Client: How does a binder grip a surface where charged and polar groups, already comfortable in water, mingle with exposed aromatic rings? My target is a sequence from the Legionellaceae preprotein translocase subunit SecA.

Target: MNDELDSKKMNEMDILRLFYDEMVAQGVTREQVFLSIEEEAAAKLSQKIKAPVSVEDAQKLADICIANEWLERTTADPNYKYLSLTENGLQIVLVNQYT

Starting minibinder: SSRFRRYRRSLERMLELVDEGDYEALEELARELKEEFVNSPKKKQRGFAKMLGQFAEYVRESRESGNISRRSMKKWIRIMINALDELAAEEAAQ

This is the structural model for those sequences.
């Protein structure tokens, strides 16, 4: 079974965990964390998963999270700035950690 | 504490600045308040400083792009007021 490379591939849960980890690191609630899925976030994701992460790929996964209502936009602009973890997104992360 | 009441009034002033459309003053006030927390030994207060910095940057970006959403700005400010009230309650409990 050679799934180690596949298990290191980034998925939408890695995007959600970025928000959750920041929530825990700051000791604040989900609604108090705003992250922009841009160059800095892609760099942080790369460090966390130990693999290169492009902004484009991170943004594609953010789109999935927004479509599932796990992330939401906090501004009127249809971009990747200042996203926030929803209550549903938090539940998805918490379930993922225990399974 | 009188310090946290002062901070709360600053956030309430930010709501007024949104209504007045004075976004330069709004950004400036957010950055000034950030400085009260940025070097705090307490992790939650440094996180609050980060939130204020993000808000100030959002205001600046909105001014420069011309895409102003007063509703979004007020939503952020209300979230920051709630965060400050939590910080104040924790200080009072120590």
């Amino acid at each position: 079974m050679n799934d180690e490379l596949d298990s290191k591939k980034m998925n939408e849960m890695d995007i959600l965990r970025l928000f959750y980890d920041e929530m825990v690191a700051q000791g604040v609630t989900r609604e108090q964390v705003f992250l922009s899925i841009e160059e800095e976030a892609a760099a942080k994701l790369s460090q966390k998963i130990k693999a290169p992460v492009s902004v484009e790929d991170a943004q594609k996964l953010a789109d999935i999270c927004i479509a599932n209502e796990w992330l939401e936009r906090t501004t009127a602009d249809p971009n990747y700035k200042y996203l926030s973890l929803t209550e549903n997104g938090l539940q998805i992360v918490l379930v993922n950690q225990y399974t | 504490s009188s310090r946290f009441r002062r901070y709360r009034r600053s956030l309430e002033r930010m709501l007024e600045l949104v209504d007045e459309g004075d976004y330069e003053a709004l950004e400036e006030l957010a950055r000034e308040l950030k400085e009260e927390f940025v070097n705090s030994p307490k992790k939650k207060q440094r996180g609050f400083a980060k939130m204020l910095g993000q808000f100030a940057e959002y205001v600046r970006e909105s001014r420069e792009s011309g895409n102003i959403s007063r509703r979004s700005m007020k939503k952020w400010i209300r979230i920051m007021i709630n965060a400050l009230d939590e910080l104040a309650a924790e200080e009072a409990a120590q």

Consultant: It has to make up for the water it displaces. All structures and outcomes here are computed, and none is confirmed by experiment. Each trial makes a swap in the best design so far, the parent.

Client: The start has no reliable pose, so the contacts of binder I79, in helix 4, are unknown. True or false: I79R is predicted to outperform it.

Consultant: True, and it becomes the parent. R79 forms a salt bridge with target E72 and hydrogen bonds to S84 and the E31 backbone. Its guanidinium group probably anchors the binder by engaging several partners at once.

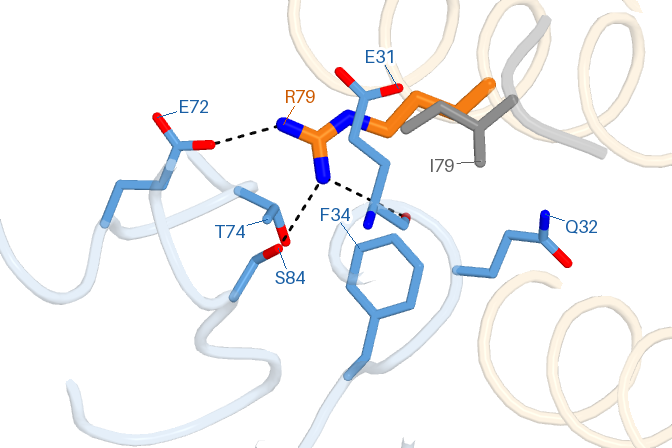
I79R, with the old side chain gray, the new one orange, and target E31, Q32, F34, E72, T74 and S84 blue. The close-ups each come from a single predicted structure, whose polar contacts are dashed; the text counts only contacts that most of the models share.

Client: Binder E61, in helix 3, hydrogen bonds to target Y82. Is E61V beneficial, detrimental or neutral?

Consultant: Detrimental, by prediction. No dependable pose emerges, perhaps because valine's side chain cannot accept that bond.

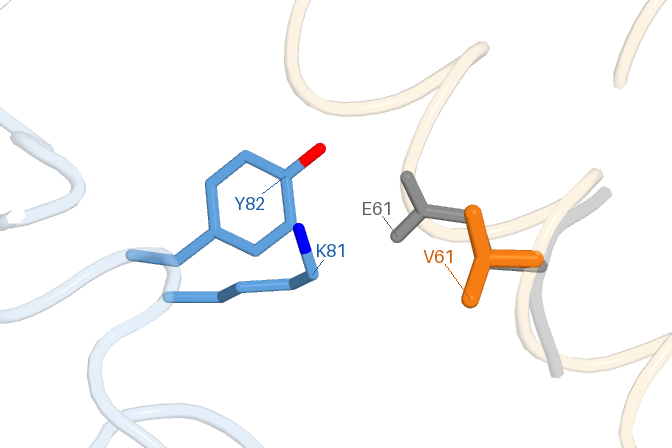
E61V beside target K81 and Y82.

Client: Binder R79 links target E31, E72 and S84. Tighter or looser binding after R79T?

Consultant: Far looser, as modelled. The pose becomes uncertain; threonine is uncharged and probably too short to span those partners.

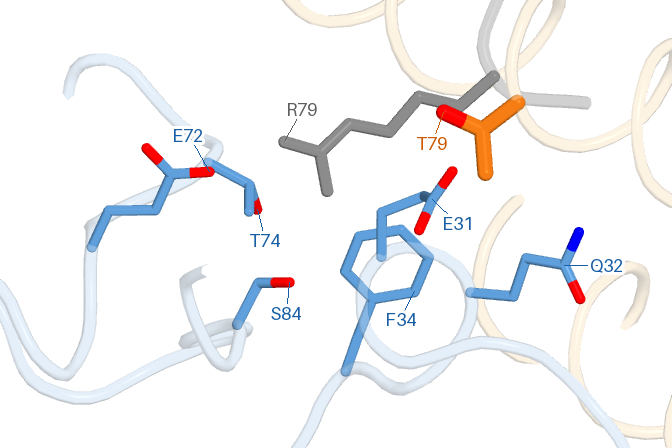
R79T with target E31, E72 and S84.

Client: Would E61D, shortening the binder's link to target Y82, help or hurt?

Consultant: Neither, really, in the prediction, so the parent keeps E61. D61 also bonds to Y82, suggesting that the carboxylate matters more than its exact reach.

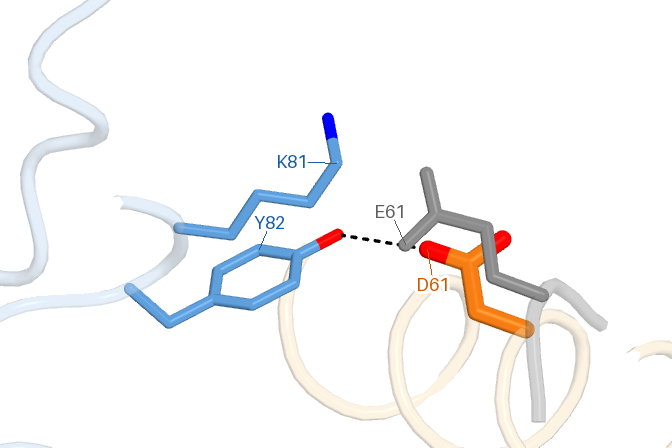
E61D beside target K81 and Y82.

Client: Binder W76, in helix 4, rests against target F34 and Y82. Does W76L make the binder stickier?

Consultant: No, it is predicted to be far less sticky. Its placement is unresolved, and leucine likely cannot cover those rings as the broad indole does.

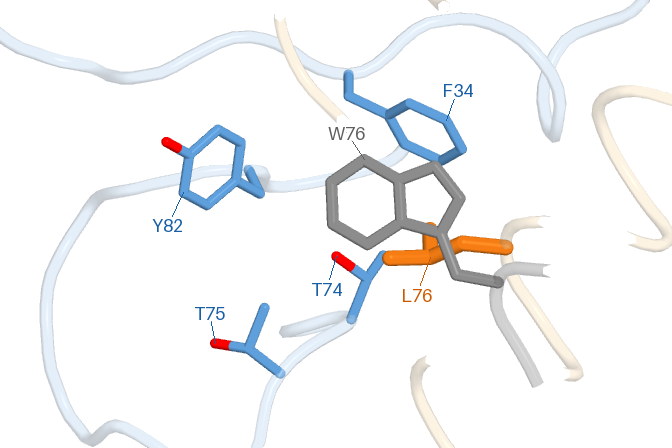
W76L among target F34, T74, T75 and Y82.

Client: Binder K43, in helix 3, lies against target A25 and Q26 and hydrogen bonds to the A25 backbone. True or false: K43Y would outperform the parent.

Consultant: False, it is expected to underperform. There is no trustworthy pose to inspect, but a rigid ring may fit poorly where a flexible chain lies.

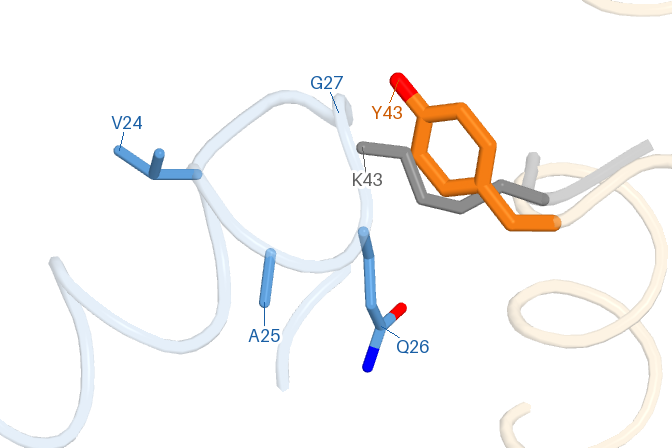
K43Y near target V24, A25, Q26 and G27.

Client: Binder S69, in a loop, just grazes target A76. Which label suits S69D: beneficial, detrimental or neutral?

Consultant: Detrimental, as computed. The binder has no settled placement, and so faint an original contact does not explain the loss.

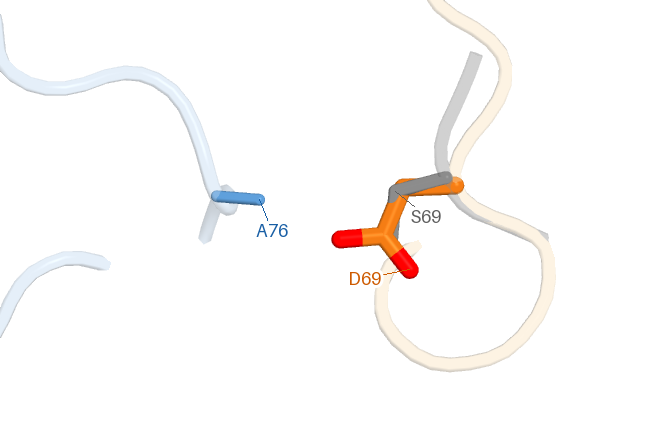
S69D beside target A76.

Client: Tighter or looser after R79W, which puts an indole where the binder meets target E31, E72 and S84?

Consultant: Far looser, the prediction says, with no convincing pose. Bulk apparently cannot replace arginine's charge and hydrogen bonding.

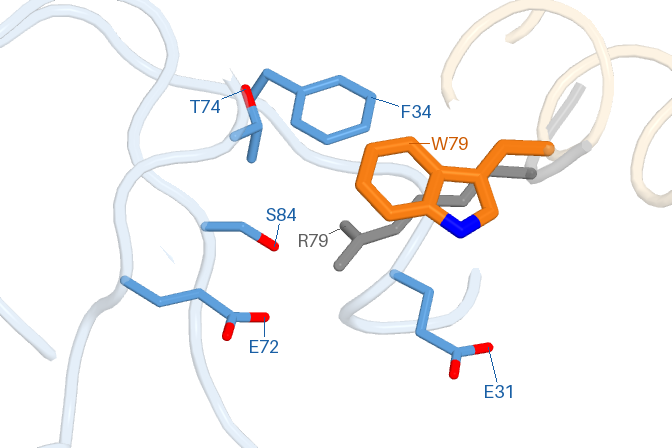
R79W with target E31, F34, E72 and S84.

Client: Binder M51, in helix 3, nestles against target Q32 and F34. Would M51V help or hurt?

Consultant: It is predicted to hurt. The pose is in doubt, and short, branched valine may miss the surface that methionine reaches.

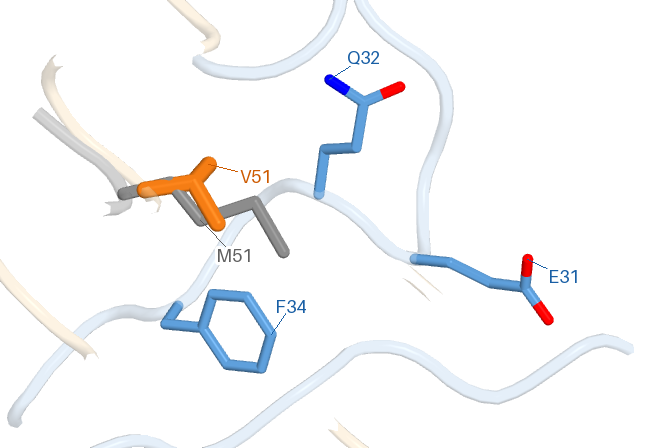
M51V near target E31, Q32 and F34.

Client: R79K keeps a positive charge facing target E31, E72 and S84. Is the binder stickier?

Consultant: No, less sticky, as modelled. K79 retains the E72 salt bridge and S84 bond and touches target F34, but loses the E31 backbone bond. Elsewhere, binder K44 and K75 gain contacts while E61 and A83 lose theirs. Charge seems to do only part of arginine's job.

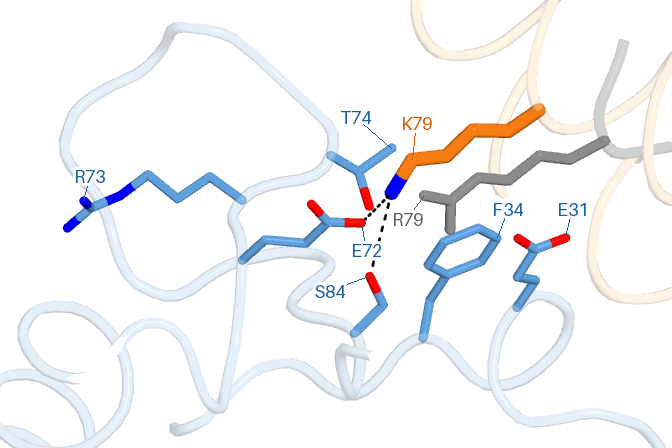
R79K with target E31, F34, E72 and S84.

Client: K43M removes the charge where the binder touches target A25 and Q26. True or false: it would outperform the parent.

Consultant: False, the two are predicted to roughly tie, and K43 stays. M43 keeps the Q26 contact without the A25 bond. Taken with the tyrosine result, this suggests that a slender, flexible chain matters more than charge.

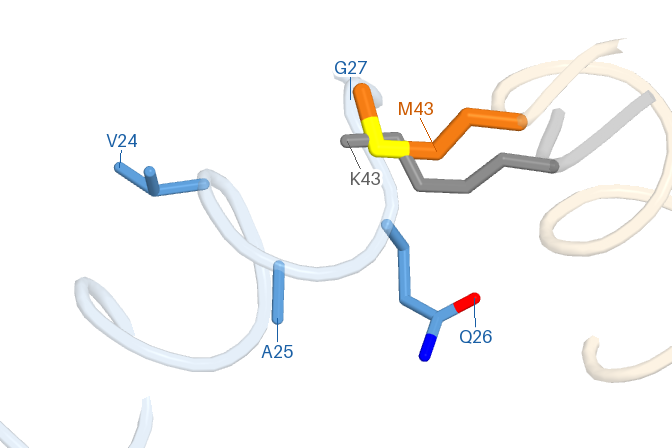
K43M near target V24, A25, Q26 and G27.

Client: Binder K75, in helix 4, only brushes target E72. Choose a label for K75M: beneficial, detrimental or neutral.

Consultant: Beneficial, by a large predicted margin, making I79R/K75M the parent. M75 settles against target T74. Methionine plausibly covers threonine's methyl group without the cost of stripping water from a poorly paired charge.

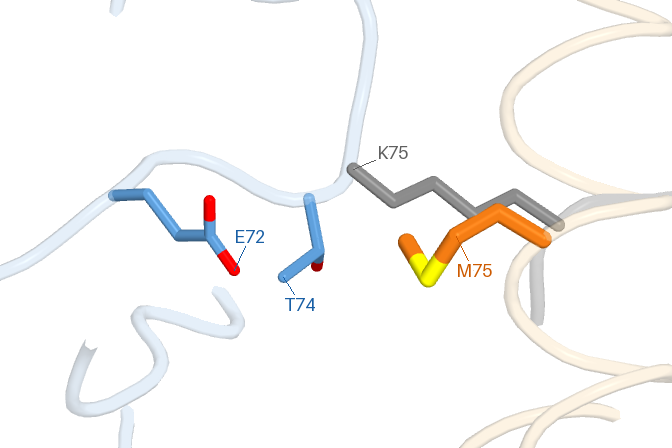
K75M beside target E72 and T74.

Client: In this parent, binder S69 still skims target A76. Tighter or looser after S69D now?

Consultant: Far looser, by prediction. D69 sits against A76, so the contacts do not account for it. Repulsion from neighboring target D77 could fit both aspartate trials, but that is conjecture.

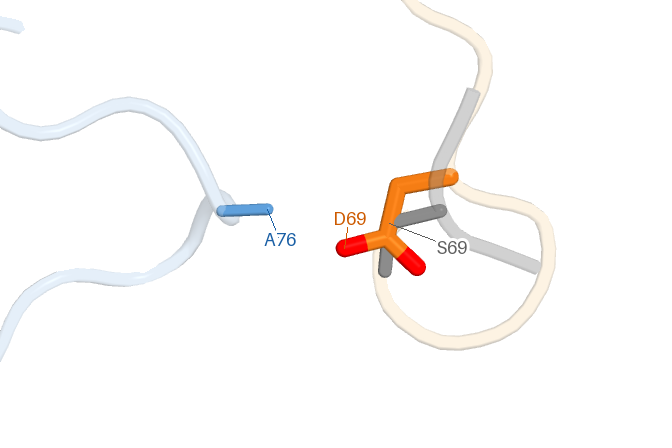
S69D beside target A76.

Client: Would M51S help or hurt, where binder methionine meets target Q32 and F34?

Consultant: Hurt, and greatly, as computed. S51 hydrogen bonds to the Q32 backbone, and binder K43 gains a bond to the target V24 backbone, but methionine's packing is gone. As with valine, lost nonpolar reach is the likely cause.

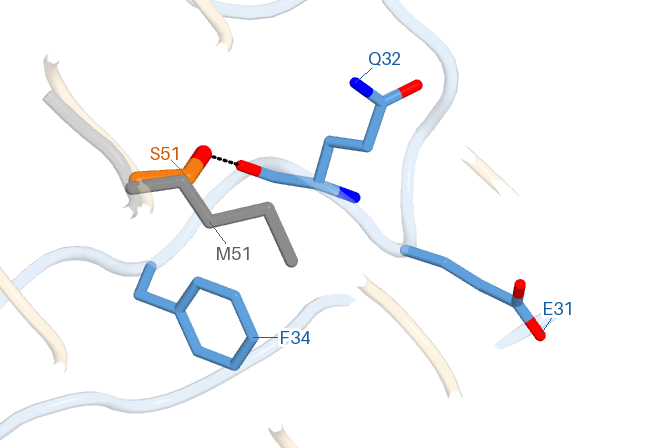
M51S near target E31, Q32 and F34.

Client: Binder G47, in helix 3, has only a glancing contact with target Q26. Does G47S make the binder stickier?

Consultant: Yes, stickier in the prediction, and the swap joins the parent. S47 fits against Q26 and hydrogen bonds to it, although binder K43 loses its packing against target A25. The small hydroxyl side chain probably fills space that glycine leaves unused.

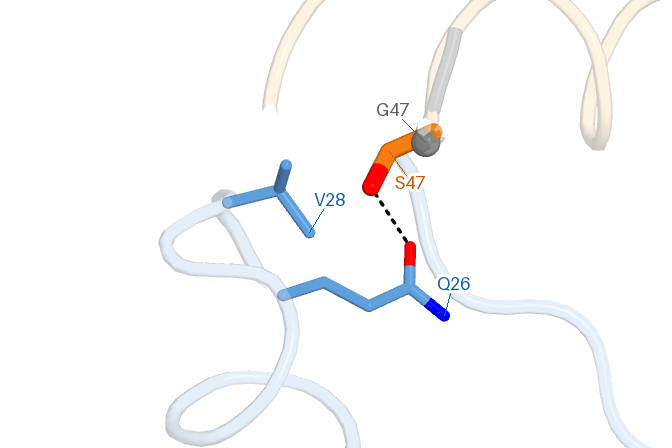
G47S beside target Q26 and V28.

Client: Binder W76 now contacts target F34, T74 and Y82, and hydrogen bonds to T74's backbone and side chain. True or false: W76M would outperform the parent.

Consultant: False, it is predicted to fall far short. M76 still touches F34 and Y82 but loses T74, and new contacts from binder Q54, S72 and R79 do not compensate. Together with leucine, this suggests that the site needs the indole's breadth, its hydrogen bonding, or both.

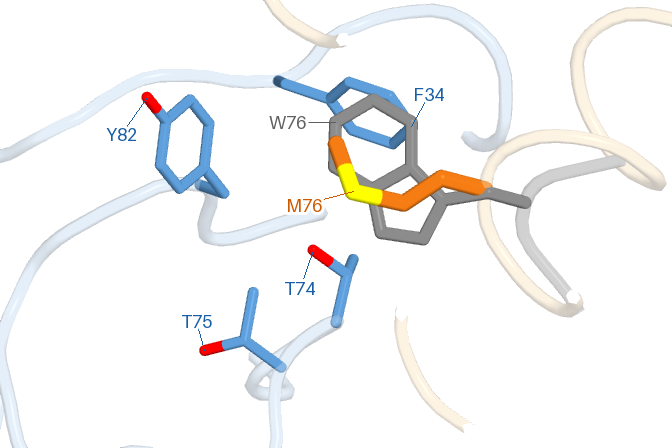
W76M among target F34, T74, T75 and Y82.

Client: Which design comes out best overall?

Consultant: I79R/K75M/G47S, which has a confident modelled interface and is predicted to bind far better than the start.

Final sequence: SSRFRRYRRSLERMLELVDEGDYEALEELARELKEEFVNSPKKKQRSFAKMLGQFAEYVRESRESGNISRRSMKMWIRRMINALDELAAEEAAQ

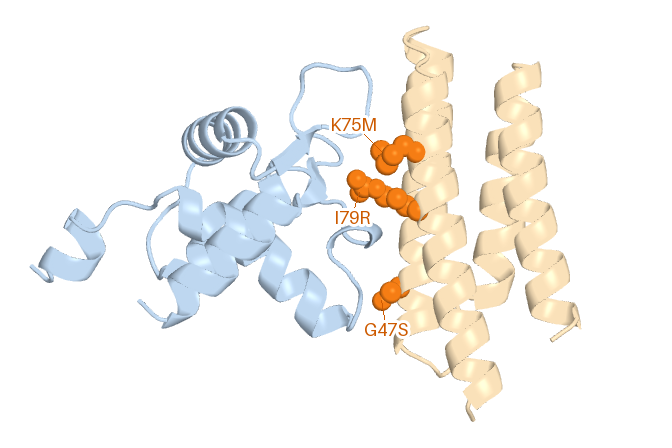
The final complex, with the target pale blue, the binder pale orange, and the side chains from I79R/K75M/G47S as orange spheres.

Client: So what does this target want from a binder?

Consultant: On binder helix 4, the predictions favor arginine at 79 for target E31, E72 and S84, tryptophan at 76 for F34, T74 and Y82, and methionine over lysine at 75 for T74.

On helix 3, they favor methionine at 51 against target Q32 and F34, serine over glycine at 47 for Q26, a carboxylate at 61 for Y82, and a flexible lysine or methionine at 43. Binder K50 also pairs with target E22, and binder Y58 lies against target T75 and Y82, though no trial tests either.

They disfavor replacing R79, even with lysine, trading W76 for an aliphatic chain, or shortening M51. They also argue against valine at 61, tyrosine at 43 and aspartate at 69.